Designing a minibinder for a bacterial isochorismatase family protein

This site on a bacterial isochorismatase family protein poses a mixed chemical problem. Aromatic and aliphatic side chains lie among polar loops and positive charges, so a binder has to cover greasy surface without leaving buried polar groups unpaired.

Target sequence: MSNKKALIVVDMQNDYLWNRRKKMFSYNTPELVNAVNSLISEFSERGDDVIYVGQVFPNIITNKWFIGFSIKGTSGAEIYPDVDIVSDNYFEKNLPNSFTLRSFKSFVTTKEYSEITVCGLDLCGCVGATAKGAIKTGMAVKLSEAATGCRFGKEKANRMKKDLISLGVKIIK

Starting minibinder, 79 residues: DDDDDDGGSDSAYRRKVKQIVSVMENNKDGSVDAVIKILKSMSPALFKRFSTDDQVFAMIYAQMGDVDDAEIILKYLKQ

The two are predicted to dock like this:
Amino acid sequence: MSNKKALIVVDMQNDYLWNRRKKMFSYNTPELVNAVNSLISEFSERGDDVIYVGQVFPNIITNKWFIGFSIKGTSGAEIYPDVDIVSDNYFEKNLPNSFTLRSFKSFVTTKEYSEITVCGLDLCGCVGATAKGAIKTGMAVKLSEAATGCRFGKEKANRMKKDLISLGVKIIK
Amino acid sequence: DDDDDDGGSDSAYRRKVKQIVSVMENNKDGSVDAVIKILKSMSPALFKRFSTDDQVFAMIYAQMGDVDDAEIILKYLKQ
Repeated sequence: MSNKKALIVVDMQNDYLWNRRKKMFSYNTPELVNAVNSLISEFSERGDDVIYVGQVFPNIITNKWFIGFSIKGTSGAEIYPDVDIVSDNYFEKNLPNSFTLRSFKSFVTTKEYSEITVCGLDLCGCVGATAKGAIKTGMAVKLSEAATGCRFGKEKANRMKKDLISLGVKIIK
Repeated sequence: DDDDDDGGSDSAYRRKVKQIVSVMENNKDGSVDAVIKILKSMSPALFKRFSTDDQVFAMIYAQMGDVDDAEIILKYLKQ
């Protein structure tokens, strides 16, 4: 087992963060990006890994019509420009749990990280699902609350946090 | 406006997807129940198409956002 740790930055993409985003993506972009970049800097300065994951749907007509965001080949699917990029570790998924993507799961498990921290979007969606996937790998798992956006109400957010704690995920400030 | 194309299942499929997406937007109180009500109203053929379509599953996750709510809908679809 490596002494190395990893930060997993989930779904920090234009369609969820830029000014022209759909109103349902009600995140405070400057505040969230600043918190995520602070974590990226901490992990990078320690020599730990930073891994980026994007929600990217195949560019087919049903996805364009029925989803309408994060479509492969569009600028909306690209990582938001103000997010610091410190590595080439980038994976594209189309399900909430990043560990369902075999290339991502293989990459992370082969590294044998002592600890994983998850951040990004959304606590009740892909971040929560990815944290649940991560705990199943047997690694210690943290979730940064400050660097995680949530567009749902306090009741749903608290339910997800309770579930994560019960599974052994440590929620940090 | 049930007949605005060649009258095939694709038109009914797209209309139902649009209806479902509309009630999932922002995942407000009652959205899960509203989606399930729409699913219950489908013909058996249309329901089978929805319940076996990975693109429908992706759409539900994407539009609901909250994975617990999405899983309630998917459990109903896959029963």

All structures and binding changes here come from a model's predictions, and none is measured.

1. Is N26F expected to enhance or reduce affinity? It is expected to do neither. The binder's N26, in helix 1, only grazes target M24 and R151, while phenylalanine rests against target K23 and M24. The added contact brings no evident benefit, and the starting sequence remains the working design.

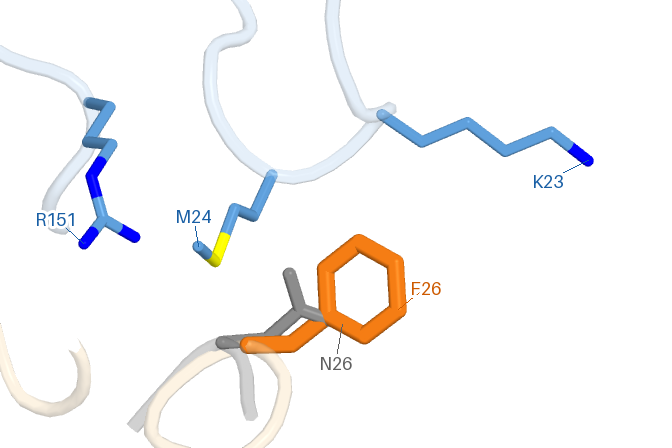
N26F near target K23, M24 and R151, with the old side chain gray, the new one orange and target residues blue. Dashes in these pictures mark polar contacts in a single prediction; the text follows the consensus of the predictions, so the two can differ.

2. With a budget only for variants that improve binding, does A58Y qualify? It does, as predicted binding goes up. Alanine in helix 4 scarcely reaches target F57 and I67, whereas tyrosine lies against target F57, N94 and L95. The ring probably fills space that a methyl group leaves open, and it suits the aromatic and aliphatic neighbors. A58Y enters the working design.

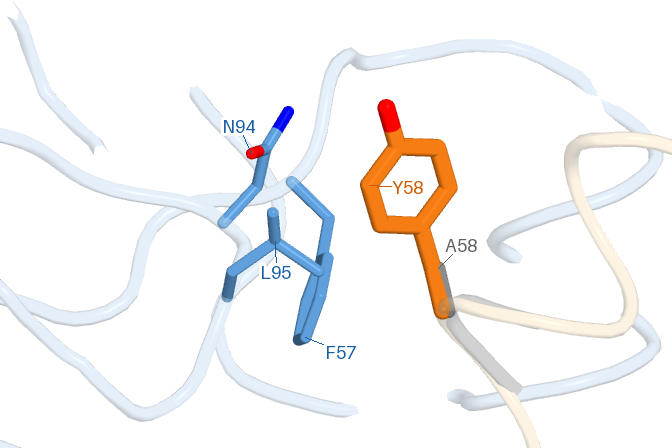
A58Y beside target F57, N94 and L95.

3. Is binding impaired by N27E, Y58H and D66L together? Yes, it is predicted to be. In a binder loop, N27 touches target F152 and hydrogen-bonds to K156, while glutamate merely brushes target R151. Histidine keeps the partners of Y58. Leucine at loop position 66 retains contact with target C124 and F152 and adds K156, but the salt bridge to target R159 goes, as does that from binder D68. Binder M64 also loses its backbone hydrogen bond to target R151. Lost polar pairing may be the cost, though no single edit can be blamed. None is kept.

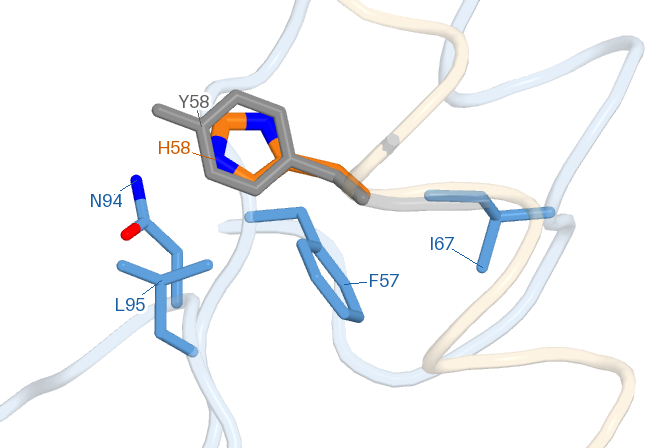
Y58H among target F57, I67, N94 and L95.

4. Relative to the working design, is the variant with N27F, M59L and D66V a tighter or a looser binder? It is modelled as looser. Phenylalanine gives up N27's hold on target F152 and K156, while leucine in helix 4 meets target F66 and I67 as methionine does. Valine touches target F152 and K156 but lacks D66's contacts with target C124 and R159. Elsewhere, binder Y58 and D68 gain contacts while Y13 and E25 lose them. This design and the previous one both replace N27 and D66, which casts suspicion on that pair of changes without separating them. The working design stands.

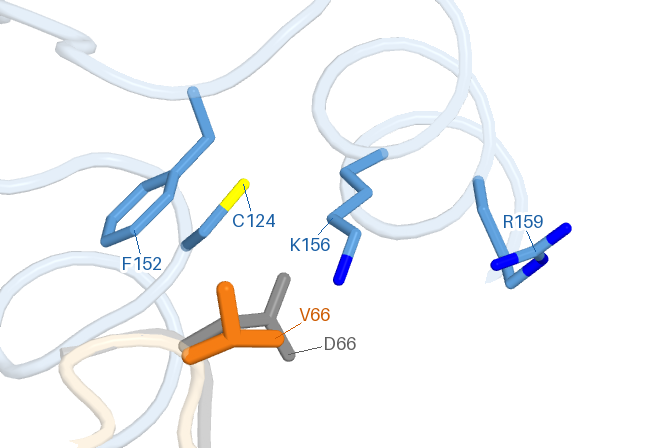
D66V near target C124, F152, K156 and R159.

5. How would F47K change the interaction with the target? It likely wouldn't, according to the prediction. Neither residue at this helix 3 position makes lasting contact with the target, which may be why such a drastic change in chemistry passes unnoticed. F47 stays.

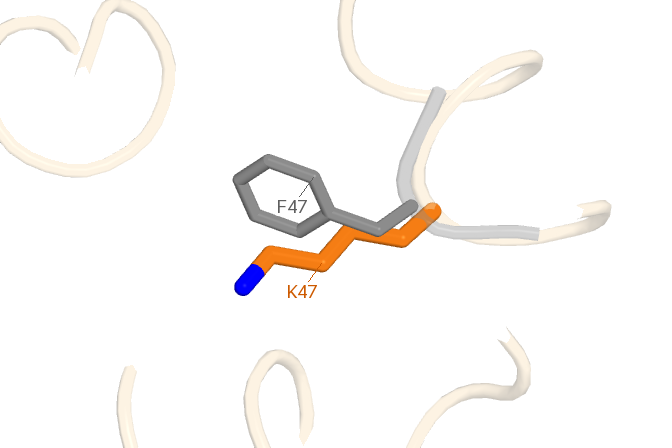
F47K, with no target residue close enough to draw.

6. Does the D29E variant gain or lose affinity compared with the working design? Neither, as computed affinity is conserved. The edit lengthens an acidic loop side chain by one carbon, and neither form settles against the target. It is not carried forward.

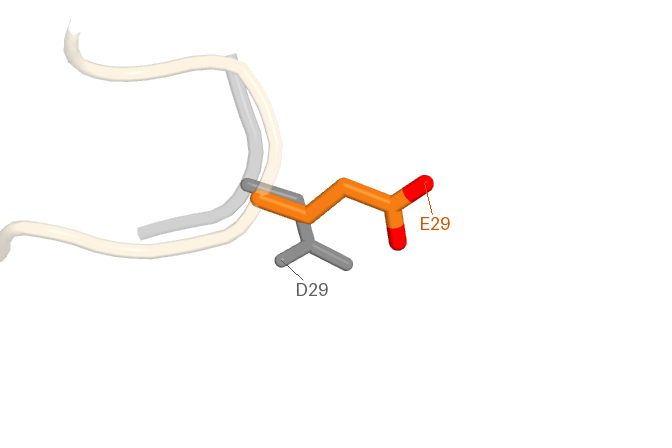
D29E, with no target residue near enough to show.

7. Are K18L, K28P and Q55S together expected to enhance or reduce affinity? They are expected to enhance it. Neither lysine engages the target steadily, but leucine in helix 1 lightly touches target W65 and F66, and proline in the loop sits against target F152. In helix 4, serine keeps glutamine's hydrogen bond to target N63, adds one to T62, and exchanges contact with target I60 for F66. Binder D29 now bonds to the target's G153 backbone, binder V56 meets target F66, and binder Y58 bonds to target N94 while leaving L95. Binder N27 loses its contact with target F152 and a hydrogen bond to K156. Proline may steady the loop and serine may let the helix sit closer, but the credit belongs to the set. All three join the working design.

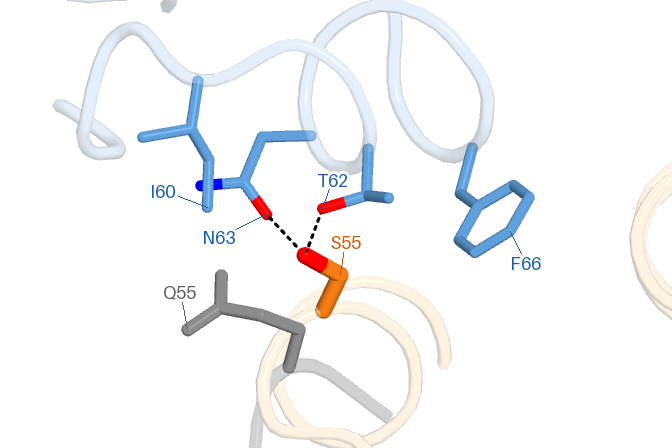
Q55S beside target I60, T62, N63 and F66.

8. If only improved binders are worth making, does R14K qualify? It doesn't, because predicted binding is flat. Arginine and lysine in helix 1 both lean on target W65, and either long, positive side chain seems to serve beside that ring. R14 stays.

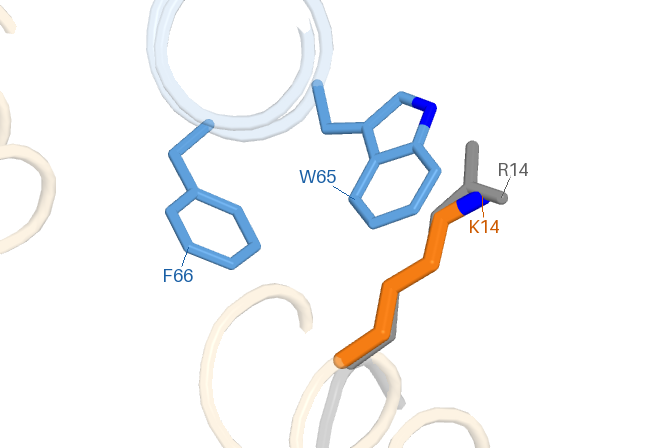
R14K near target W65 and F66.

9. Is binding impaired by D29E now that proline precedes it? No, it is predicted to be preserved. Aspartate now touches target F152 and hydrogen-bonds to the backbone of G153, and glutamate does the same. The loop apparently accommodates either length, and the working design keeps D29.

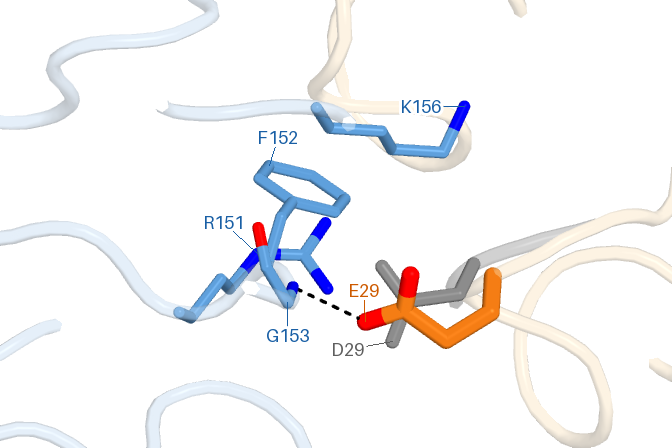
D29E beside target R151, F152, G153 and K156.

10. Is a design combining S11A, R14K and D29E tighter or looser than the working design? Neither, since its modelled affinity is about the same. Binder position 11, in helix 1, has no stable target partner before or after. Lysine maintains the contact with target W65, and glutamate keeps the bond to target G153 while slipping off F152. These mild edits are tolerated together, but none is adopted.

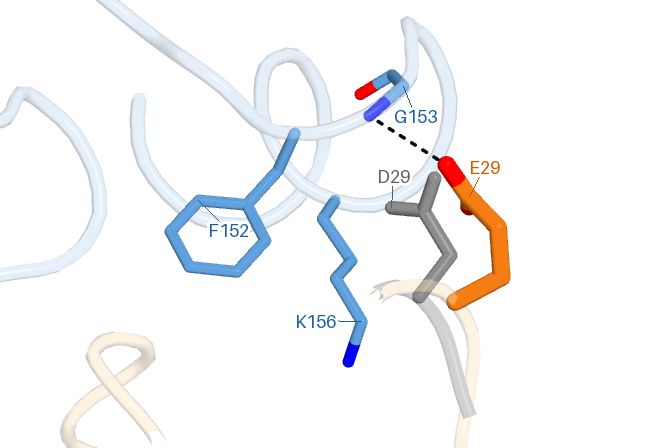
D29E near target F152, G153 and K156.

11. How would L18K, P28K and Y58A change the interaction? They are predicted to weaken it. Restoring the lysines removes the light touch on target W65 and F66 and proline's contact with target F152. Alanine still meets target F57 but loses N94. Binder D29 and S55 also shed contacts, although binder D69 gains a salt bridge to target R159. Design 2 suggests that losing tyrosine contributes, while the lysines' share is unknown. The working design is unchanged.

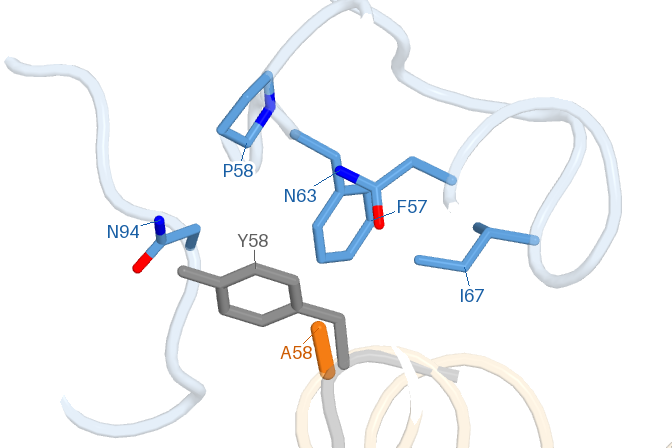
Y58A among target F57, P58, N63, I67 and N94.

12. Does the M64W variant gain or lose affinity? It loses affinity in the prediction. Both residues at this helix 4 position bond to target R151 through their backbone, so that contact doesn't explain the loss. Binder P28 and G65 gain backbone hydrogen bonds, but binder D66 leaves target C124, and binder D66 and D68 both part from target R159. The bulky indole may be displacing the neighboring loop. M64 stays.

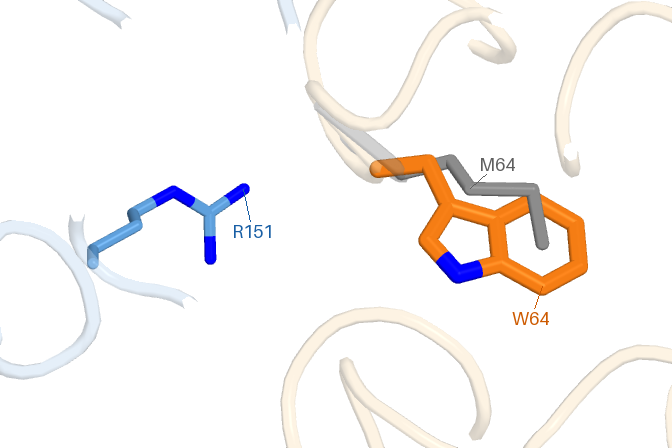
M64W beside target R151.

13. Are V56W, V67N and D69E expected to enhance or reduce affinity? They are expected to reduce it greatly. Tryptophan in helix 4 keeps the contact with target F66, and glutamate in helix 5 keeps the salt bridge to target K156. Binder V67, also in helix 5, nestles against target P96 and G125 and pairs backbone to backbone with C124, whereas asparagine only skims target K156. Helix 1 gains contact with target W65, but binder Y61, A62 and Q63 all lose interactions. A polar amide may unseat a hydrophobic anchor, though V67N is never tried alone. All three edits are dropped.

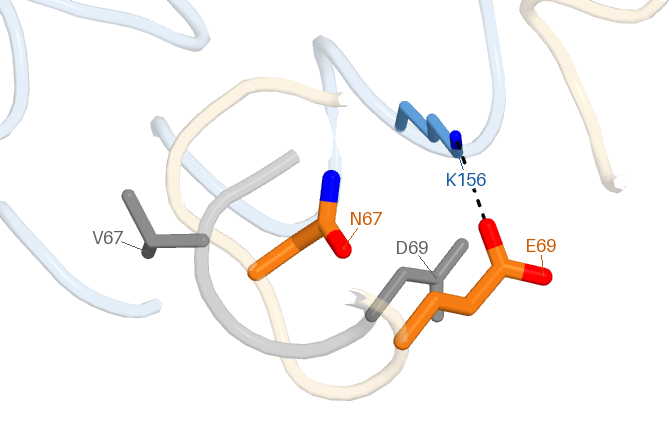
V67N and D69E near target K156, with the old binder laid onto the new pose.

14. On a budget reserved for better binders, does F57K qualify? No, computed binding is about level. The binder's F57, in helix 4, rests on target L95, which lysine hardly reaches. Binder Y58 picks up contact with that leucine, perhaps compensating. Binder D66 and D68 lose their salt bridges to target R159 without evident cost, so those bridges alone are a doubtful explanation for earlier losses. The edit is not kept.

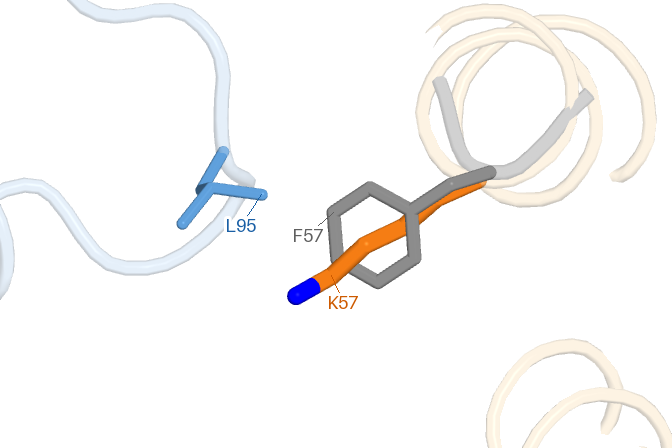
F57K beside target L95.

15. Is binding impaired by L18N, D29H and A62E? Yes, the model predicts so. Asparagine loses leucine's slight contact with target W65 and F66, and histidine lets go of target F152 and G153. Binder A62, in helix 4, fits among target F57, I67 and F69. Glutamate stays there and adds hydrogen bonds to target Y16 and Q55, while contacts with target L95 and C124 lapse elsewhere. Burying a charge may cost more than those bonds repay, but the other edits could also be responsible. None is retained.

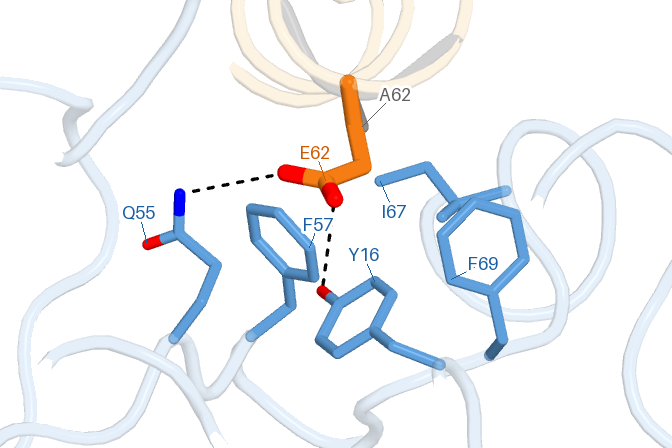
A62E among target Y16, Q55, F57, I67 and F69.

16. Relative to the working design, do P28F, Q63W and M64R give a tighter or a looser binder? The prediction is looser. Phenylalanine loses proline's contact with target F152. Tryptophan in helix 4 spreads across target K22, M24, I67 and F69 and keeps glutamine's hydrogen bond to the target's F66 backbone, but loses those to I67 and R151. Arginine preserves the backbone bond to target R151 while bringing positive charge near target K156. Binder E25, D29 and D66 lose polar contacts too. Repulsion and lost pairing plausibly outweigh the broader packing, and the edits are set aside.

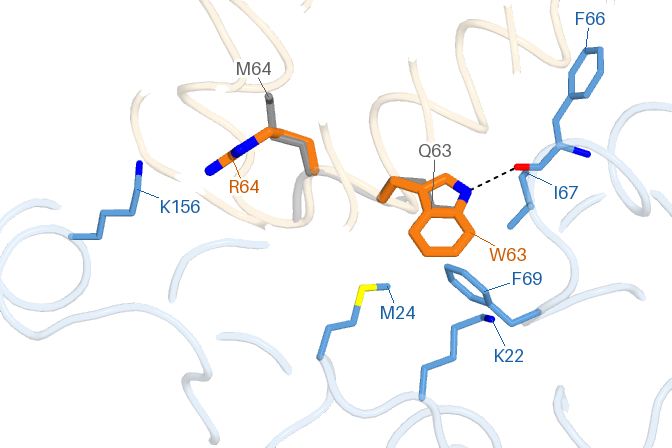
Q63W and M64R near target K22, M24, F66, I67, F69 and K156.

The best design overall is design 7, which carries K18L, K28P, Q55S and A58Y and is predicted to bind better than the start, with a confidently modelled interface.

Final sequence: DDDDDDGGSDSAYRRKVLQIVSVMENNPDGSVDAVIKILKSMSPALFKRFSTDDSVFYMIYAQMGDVDDAEIILKYLKQ

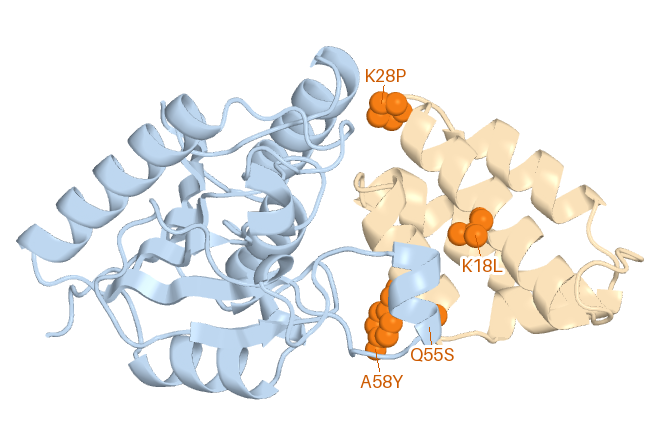
The final complex, with the target pale blue, the binder pale orange and side chains that differ from the start as orange spheres.

The predictions favor a binder whose helix 4 covers the target's hydrophobic surface. Tyrosine at binder position 58, against target F57 and N94, is the only gain traced to a single edit. Around it, binder V56, M59 and Y61 supply nonpolar contact, A62 offers a small side chain, and Q63 hydrogen-bonds to target backbone. Small, polar S55, rigid P28 and nonpolar L18 are favored as a group. Binder Y13, R14 and V17 cover target W65 and F66, with lysine serving about equally at position 14.

Beyond helix 4, the predictions favor keeping hydrophobic V67 against target P96 and G125, and acidic residues at binder positions 66, 68 and 69 facing target K156 and R159, although the R159 bridges appear dispensable. They disfavor tryptophan at binder position 64. On the less certain evidence of combined edits, they also argue against a polar residue at 67, a charge at 62, tryptophan at 63 with arginine at 64, and replacing the binder's N27 and D66 together.